The target is a rosid protein of the WD40-repeat-containing domain superfamily, and the sequence used here may be just one domain of it. The binder is a nanobody (VHH).

Target sequence: MRRGRDVLTQKDGRDPSHSGLKWSTKGKVENLAWDPHSEHSFVASLKDGTVKSFDIRAADLSPSFTFHANDGEVSSISYNIHAPNLLAMGSADESVKLWDLSNNQPSWIARHLPNAGIVFSVSFSADCPFLLDVGGSEGKLKVWDTLSDTGVSRRYGSNRP

Starting nanobody: QVQLVESGGGLVRTGGSLRLSCAASGSISRIDFMKWYRQAPGLQREWIATIATGDRRAYASSVEGRFTGSRENEETVYLYLNNLEPEDTAVYYCEVWLLRRGETYWGQGTQVTVSS

The predicted pose of the binder on its target:
């Protein structure tokens, strides 16, 4: 018998006809992306800038990990198809951030200002795995070569002679 | 409001099959995934399957290979129970998740009874 949720729990835990149990008032999902290297895992970005990772094999909706990725809303997220655990996100603060999600211990890699205005979308290129396409309020597609960042190139760059 | 109704339970013999359904009604926005659980008498509720967007599915090891989930449409999900055994006797529940609303909903459950 599990203990710990006494304050919010009914006798058997749920009324099946209810409008549902809610995450906190800040828990609404804004964006969702499936991990291309894990068929059962996805990340969700929340309105408060929190990112949560989930595994659909879990018995409940307990995240595998959670981190505070941005002080405000994340407008878009994209996994790198080539590099495991590399996640890009766009922000209304006009920046793009990169995170390394390895070992369920997210670490910040980079913050970039692509001069695209408010960032509405980010997407890693299908043709060139480390090029990130950035769409923003200024109307022109911008492309960022993420290997130009030292943190990215140390993790994913070629070996040196 | 979203309302869920499970159906399709009943009495079957060992080795039999059933199709359970979970139908959602009401103001349906995007359903992100549906989960199936079961609860045998005197035991804790057990997760058995998840059916998510993009044809992604996962199963508990106790039912993998015997149970198959499928999505009929945005409002209805099936769980096919094959090669049933007496240990599968339980009330089966579905739960839907509306992640963009931060909400979950449960059905009332449907009884499955497997006789030897």

The site spans target strands carrying E30, W34, F42 and F54, and target loops that include L21 to V29, E39 and H40, and I56 to L61. All structures and binding effects here are model predictions, and experiments might show otherwise.

Each mutant is built on and compared with the reference, the best design so far. Residues belong to the nanobody unless marked as the target's.

## A58->K + E103->W

This pair is strongly disfavored by the calculation. In the starting design, A58 in CDR2 rests against target I56 and R57, and E103 in CDR3 against target K22. The mutant cannot be placed reliably. Lysine might crowd or repel target R57, but the bulky tryptophan could also be responsible.

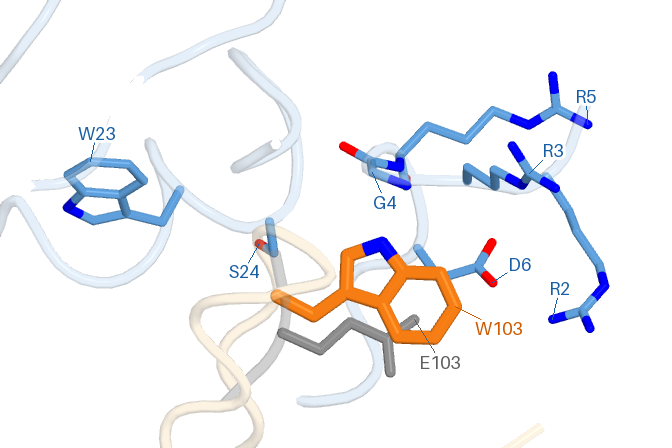
E103->W near target R2 to D6, W23 and S24, with the old side chain gray, the new one orange and target residues blue. These views use one predicted model apiece and draw its polar contacts as dashes; some don't hold up in repeat predictions, and the text doesn't count them.

## F33->W + R56->H

The mutant is predicted to bind much more weakly. F33 in CDR1 normally meets target F42 and L61, while R56 in CDR2 lies against target W34 and hydrogen-bonds to the target E39 backbone. No dependable pose emerges. Tryptophan may be too large for this spot, or histidine too short to replace arginine.

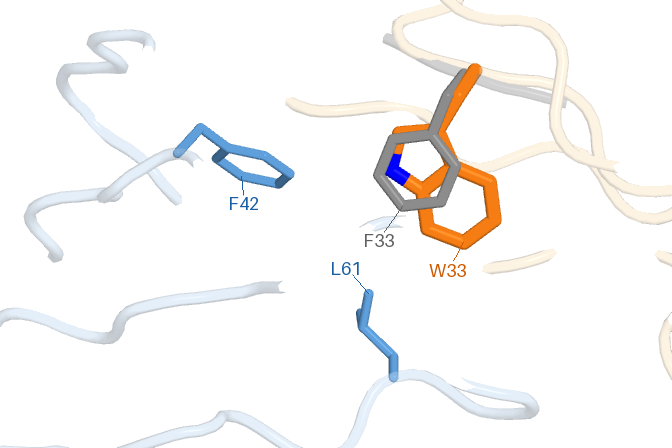
F33->W laid onto the reference pose, beside target F42 and L61.

## T53->E + R57->A

These CDR2 mutations are expected to enhance affinity, and both enter the reference. T53 only grazes target W34, whereas E53 hydrogen-bonds to it, plausibly because the longer carboxylate side chain reaches the indole NH. R57 has little contact with target H40 and I56, and A57 makes a backbone hydrogen bond to that histidine. As the pose shifts, K35 gains a hydrogen bond to the target backbone at A59, and T104 loses one at target L21.

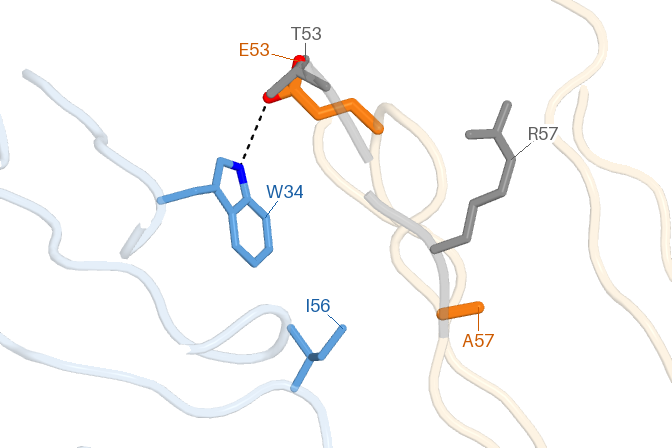
T53->E + R57->A with target W34 and I56.

## R56->W + G102->Q

The combination is computed to be highly unfavorable. It replaces the arginine lying against target W34 and adds a side chain to a CDR3 glycine that skims target W23 and S24. Either could cause crowding, but the mutant's placement is too uncertain to tell.

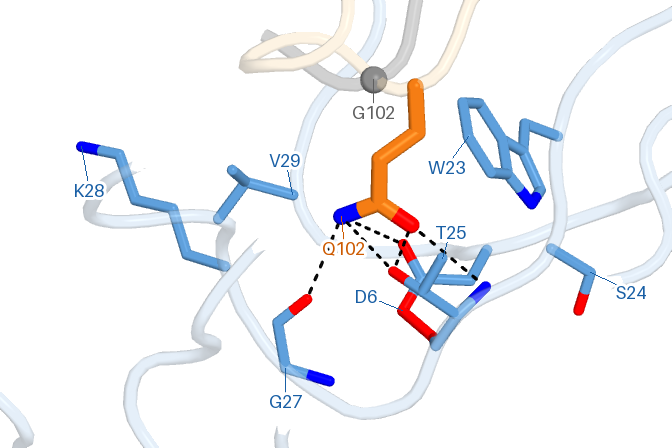
G102->Q among target residues including W23, S24, T25 and V29.

## L99->M + R101->E

Predicted affinity is essentially unchanged, so the reference stays. In CDR3, L99 touches target W23, V29 and F42. M99 keeps the last two and forms a backbone hydrogen bond with target V29, suggesting that another flexible hydrophobic residue can serve here. In the shifted pose, F33 also reaches target W34 and I56. Position 101 only brushes target K28 with either charge, which may be why the reversal brings no evident gain.

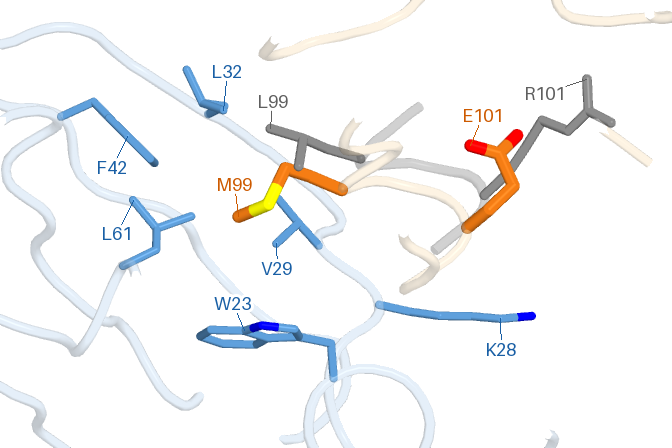
L99->M + R101->E with target residues including W23, K28, V29 and F42.

## E95->F + T104->S

The modelled interface improves greatly, and this mutant becomes the reference. E95 in CDR3 has no lasting target contact, but F95 reaches target L61. T104 merely grazes target T9, while S104 hydrogen-bonds to the target W23 backbone. A nonpolar partner for leucine and a better-placed hydroxyl could both contribute.

The pose also moves, bringing F33 against target W34 and I56, and Y37 against target A59. In exchange, F33 leaves target L61, L99 leaves target W23, and K35 loses its bond to target A59.

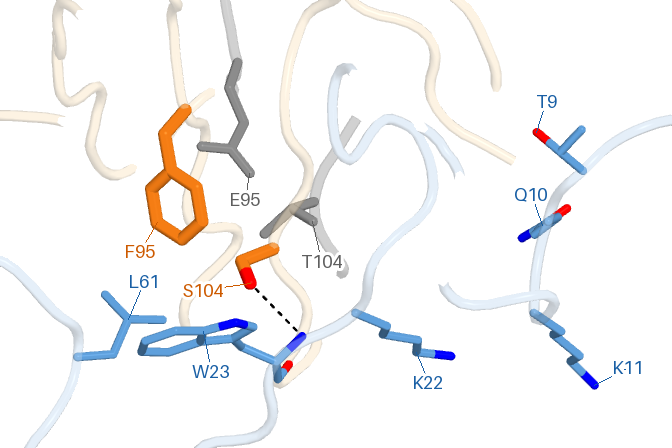
E95->F + T104->S with target residues including T9, K22, W23 and L61.

## F95->L + R101->D

This mutant is predicted to bind more tightly, and both mutations are kept. L95 preserves the contact with target L61, so that contact needs no aromatic ring. D101 gives up the faint contact of R101 with target K28. The gain may come from the adjusted pose, in which K35 meets target L61 and both W97 and L99 meet target W23, although W97 leaves target T25.

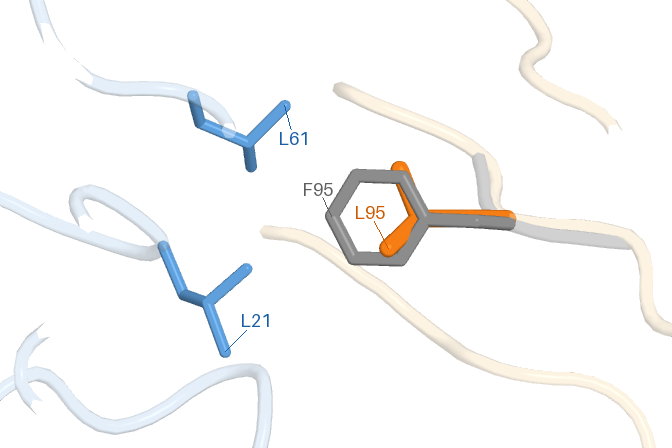
F95->L near target L21 and L61, with the previous binder laid onto the new pose.

## R56->F + Y105->K

Here the modelled interface deteriorates sharply. F56 still lies against target W34, but the pose shifts and E53 loses both its packing and its hydrogen bond with that tryptophan. In CDR3, Y105 skims target K11, while K105 finds no steady partner. Covering target W34 from position 56 may not be enough once the neighboring polar contact is gone.

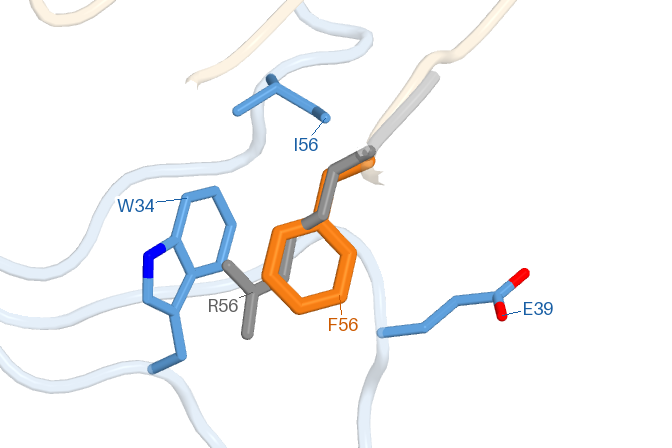
R56->F with target W34, E39 and I56.

## F33->L + A52->T

Together these are expected to reduce affinity. L33 retains the phenylalanine's contacts with target F42 and I56 but not target W34, which CDR2 position 52 touches as either alanine or threonine. With the change in pose, L95 leaves target L61 and L99 leaves target F54. The branched threonine or the shape of leucine may seat the binder less snugly.

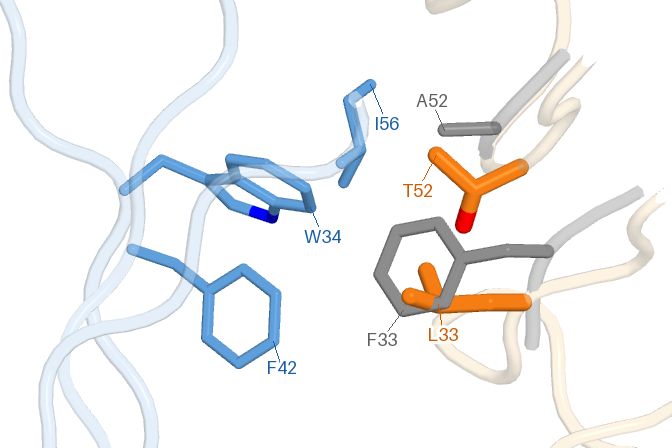
F33->L + A52->T with target W34, F42 and I56.

## A57->Y + E103->T

The calculation finds little difference, and neither mutation is kept. Y57 hydrogen-bonds to target H40 through the backbone, which needs no tyrosine ring. T103 touches target K22, where E103 now has no steady contact. As the binder moves, A52 gains target I56 and W97 gains target F42, while F33 loses target I56. The added contacts do not explain the flat result.

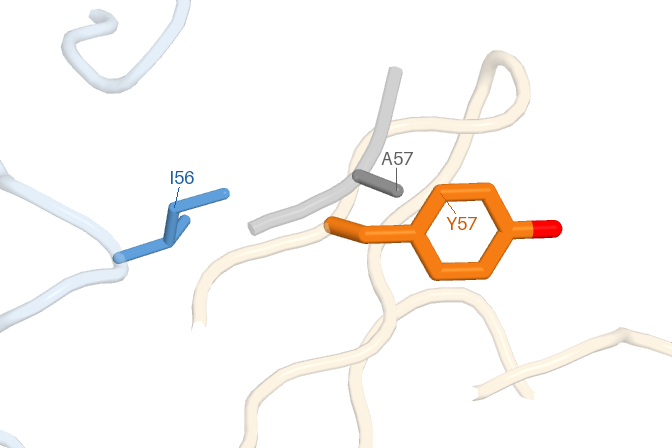
A57->Y beside target I56.

## F33->Y + R56->S

Much weaker binding is predicted, with no reliable pose. F33 sits among target W34, F42 and I56, where a tyrosine hydroxyl might be buried without a partner. Serine is also probably too short to cover target W34 as R56 does. The two effects cannot be separated.

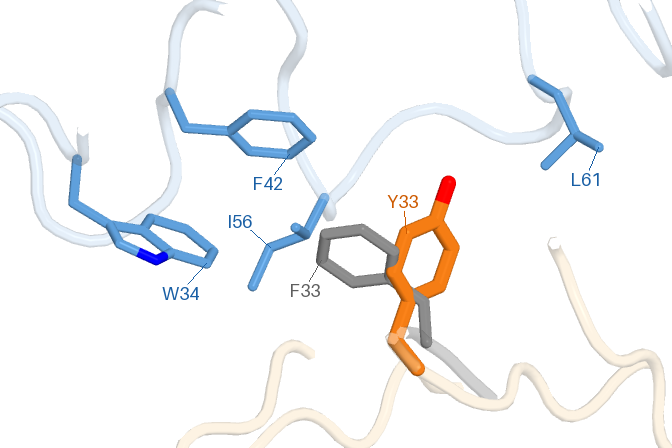
F33->Y laid onto the reference pose, with target W34, F42, I56 and L61.

## A52->L + R100->D

The calculation strongly disfavors this mutant, although both new residues make contacts. L52 reaches target I56 as well as target W34. In CDR3, R100 only skirts target K28, V29, E30 and L32, whereas D100 rests against that lysine and hydrogen-bonds to the target V29 backbone. However, the pose shifts and both F33 and E53 lose their hold on target W34. The larger leucine may wedge them away.

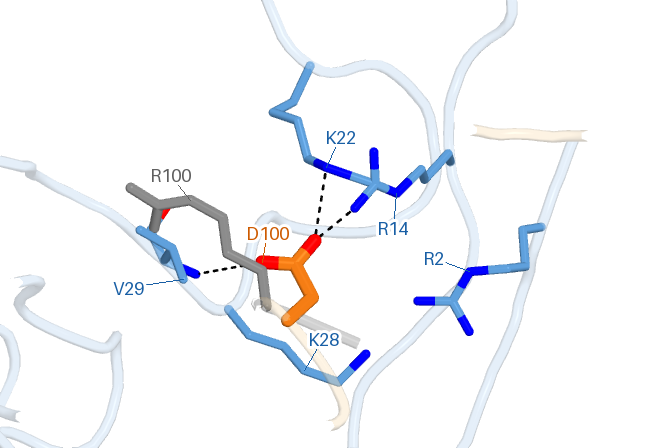
R100->D near target residues including K22, K28 and V29, with the previous binder laid onto the new pose.

## F33->S + R100->Y

These mutations are expected to reduce affinity greatly, and the mutant has no trustworthy placement. Small, polar serine probably leaves a gap beside target W34, F42 and I56. R100 has only marginal contacts to lose, though a penalty from tyrosine cannot be excluded.

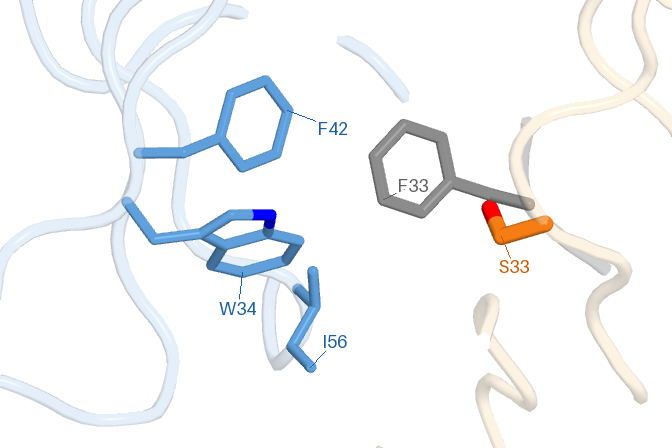
F33->S laid onto the reference pose, with target W34, F42 and I56.

## R30->S + F33->I

This CDR1 pair is computed to be favorable and is carried forward. Position 30 makes no steady target contact before or after. I33 keeps target F42 but gives up target W34 and I56, so the local contacts do not explain the gain.

The altered pose may matter more. A52 now reaches target I56, and Y37 and L95 take over target W23 from W97 and L99, with L95 leaving target L61. Leucine at 33 is part of a disfavored mutant, but its companion mutation differs, so the two isomers cannot be compared cleanly.

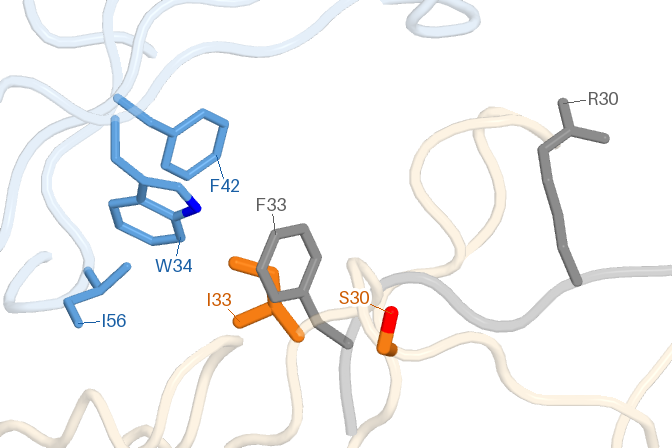
R30->S + F33->I with target W34, F42 and I56.

## K35->G + R56->A

The modelled interface deteriorates severely. K35 in CDR1 hydrogen-bonds to the target backbone at I56 and A58 and leans on target L61, and glycine does none of this. A56 still touches target W34, which points toward the lost lysine as a cause without proving it. The pose moves too: A52 leaves target I56, L99 gains target F42, and target W23 passes from Y37 and L95 back to W97 and L99.

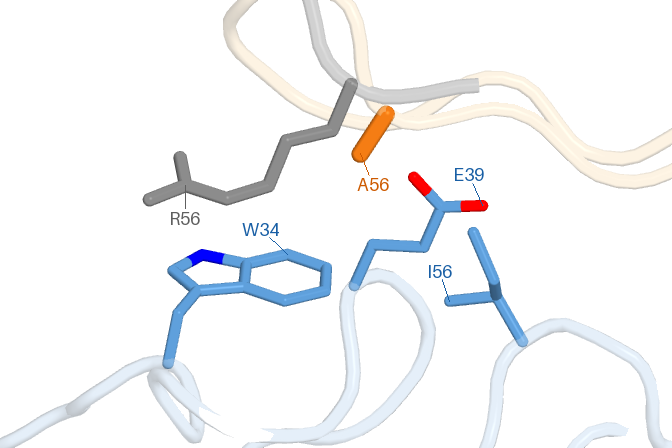
R56->A with target W34, E39 and I56.

## The resulting design

The best design is the R30->S + F33->I mutant, which is predicted to bind far more tightly than the start. In full, it carries R30->S + F33->I + T53->E + R57->A + E95->L + R101->D + T104->S.

Final sequence: QVQLVESGGGLVRTGGSLRLSCAASGSISSIDIMKWYRQAPGLQREWIATIAEGDRAAYASSVEGRFTGSRENEETVYLYLNNLEPEDTAVYYCLVWLLRDGESYWGQGTQVTVSS

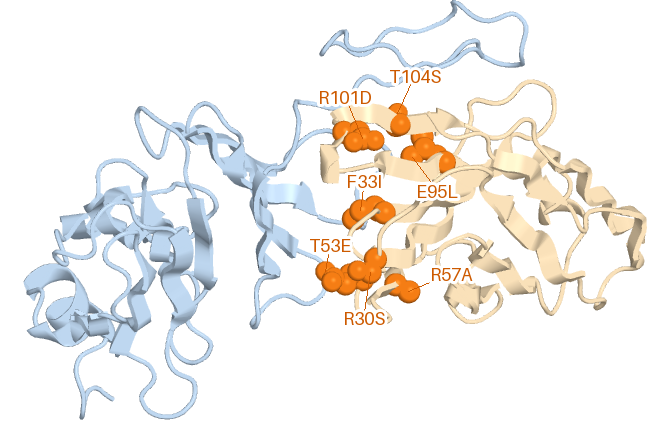
The final complex, with the target pale blue, the binder pale orange and side chains that differ from the start as orange spheres.

## What this target wants

Every mutant pairs two mutations, so preferences at single positions are inferences. The predictions favor hydrophobic side chains over the target's nonpolar surface: I33 on target F42, L95 on target W23, W97 on target F42, F54 and L61, and leucine or methionine at 99 on target V29.

They also favor hydrogen bonds to exposed backbone. K35, Y37 and T50 hold the target loop from I56 to A59, with W47 resting against it, while L99, R100, G102 and S104 bond along target W23 to E30. Around target W34, the preferred arrangement is a small residue at 52, an acceptor such as glutamate at 53, and arginine at 56.

The predictions argue against replacing R56 or K35, enlarging A52 or A58, and putting tryptophan or a hydroxyl-bearing residue at 33. New contacts elsewhere do not appear to compensate for a loosened grip on target W34.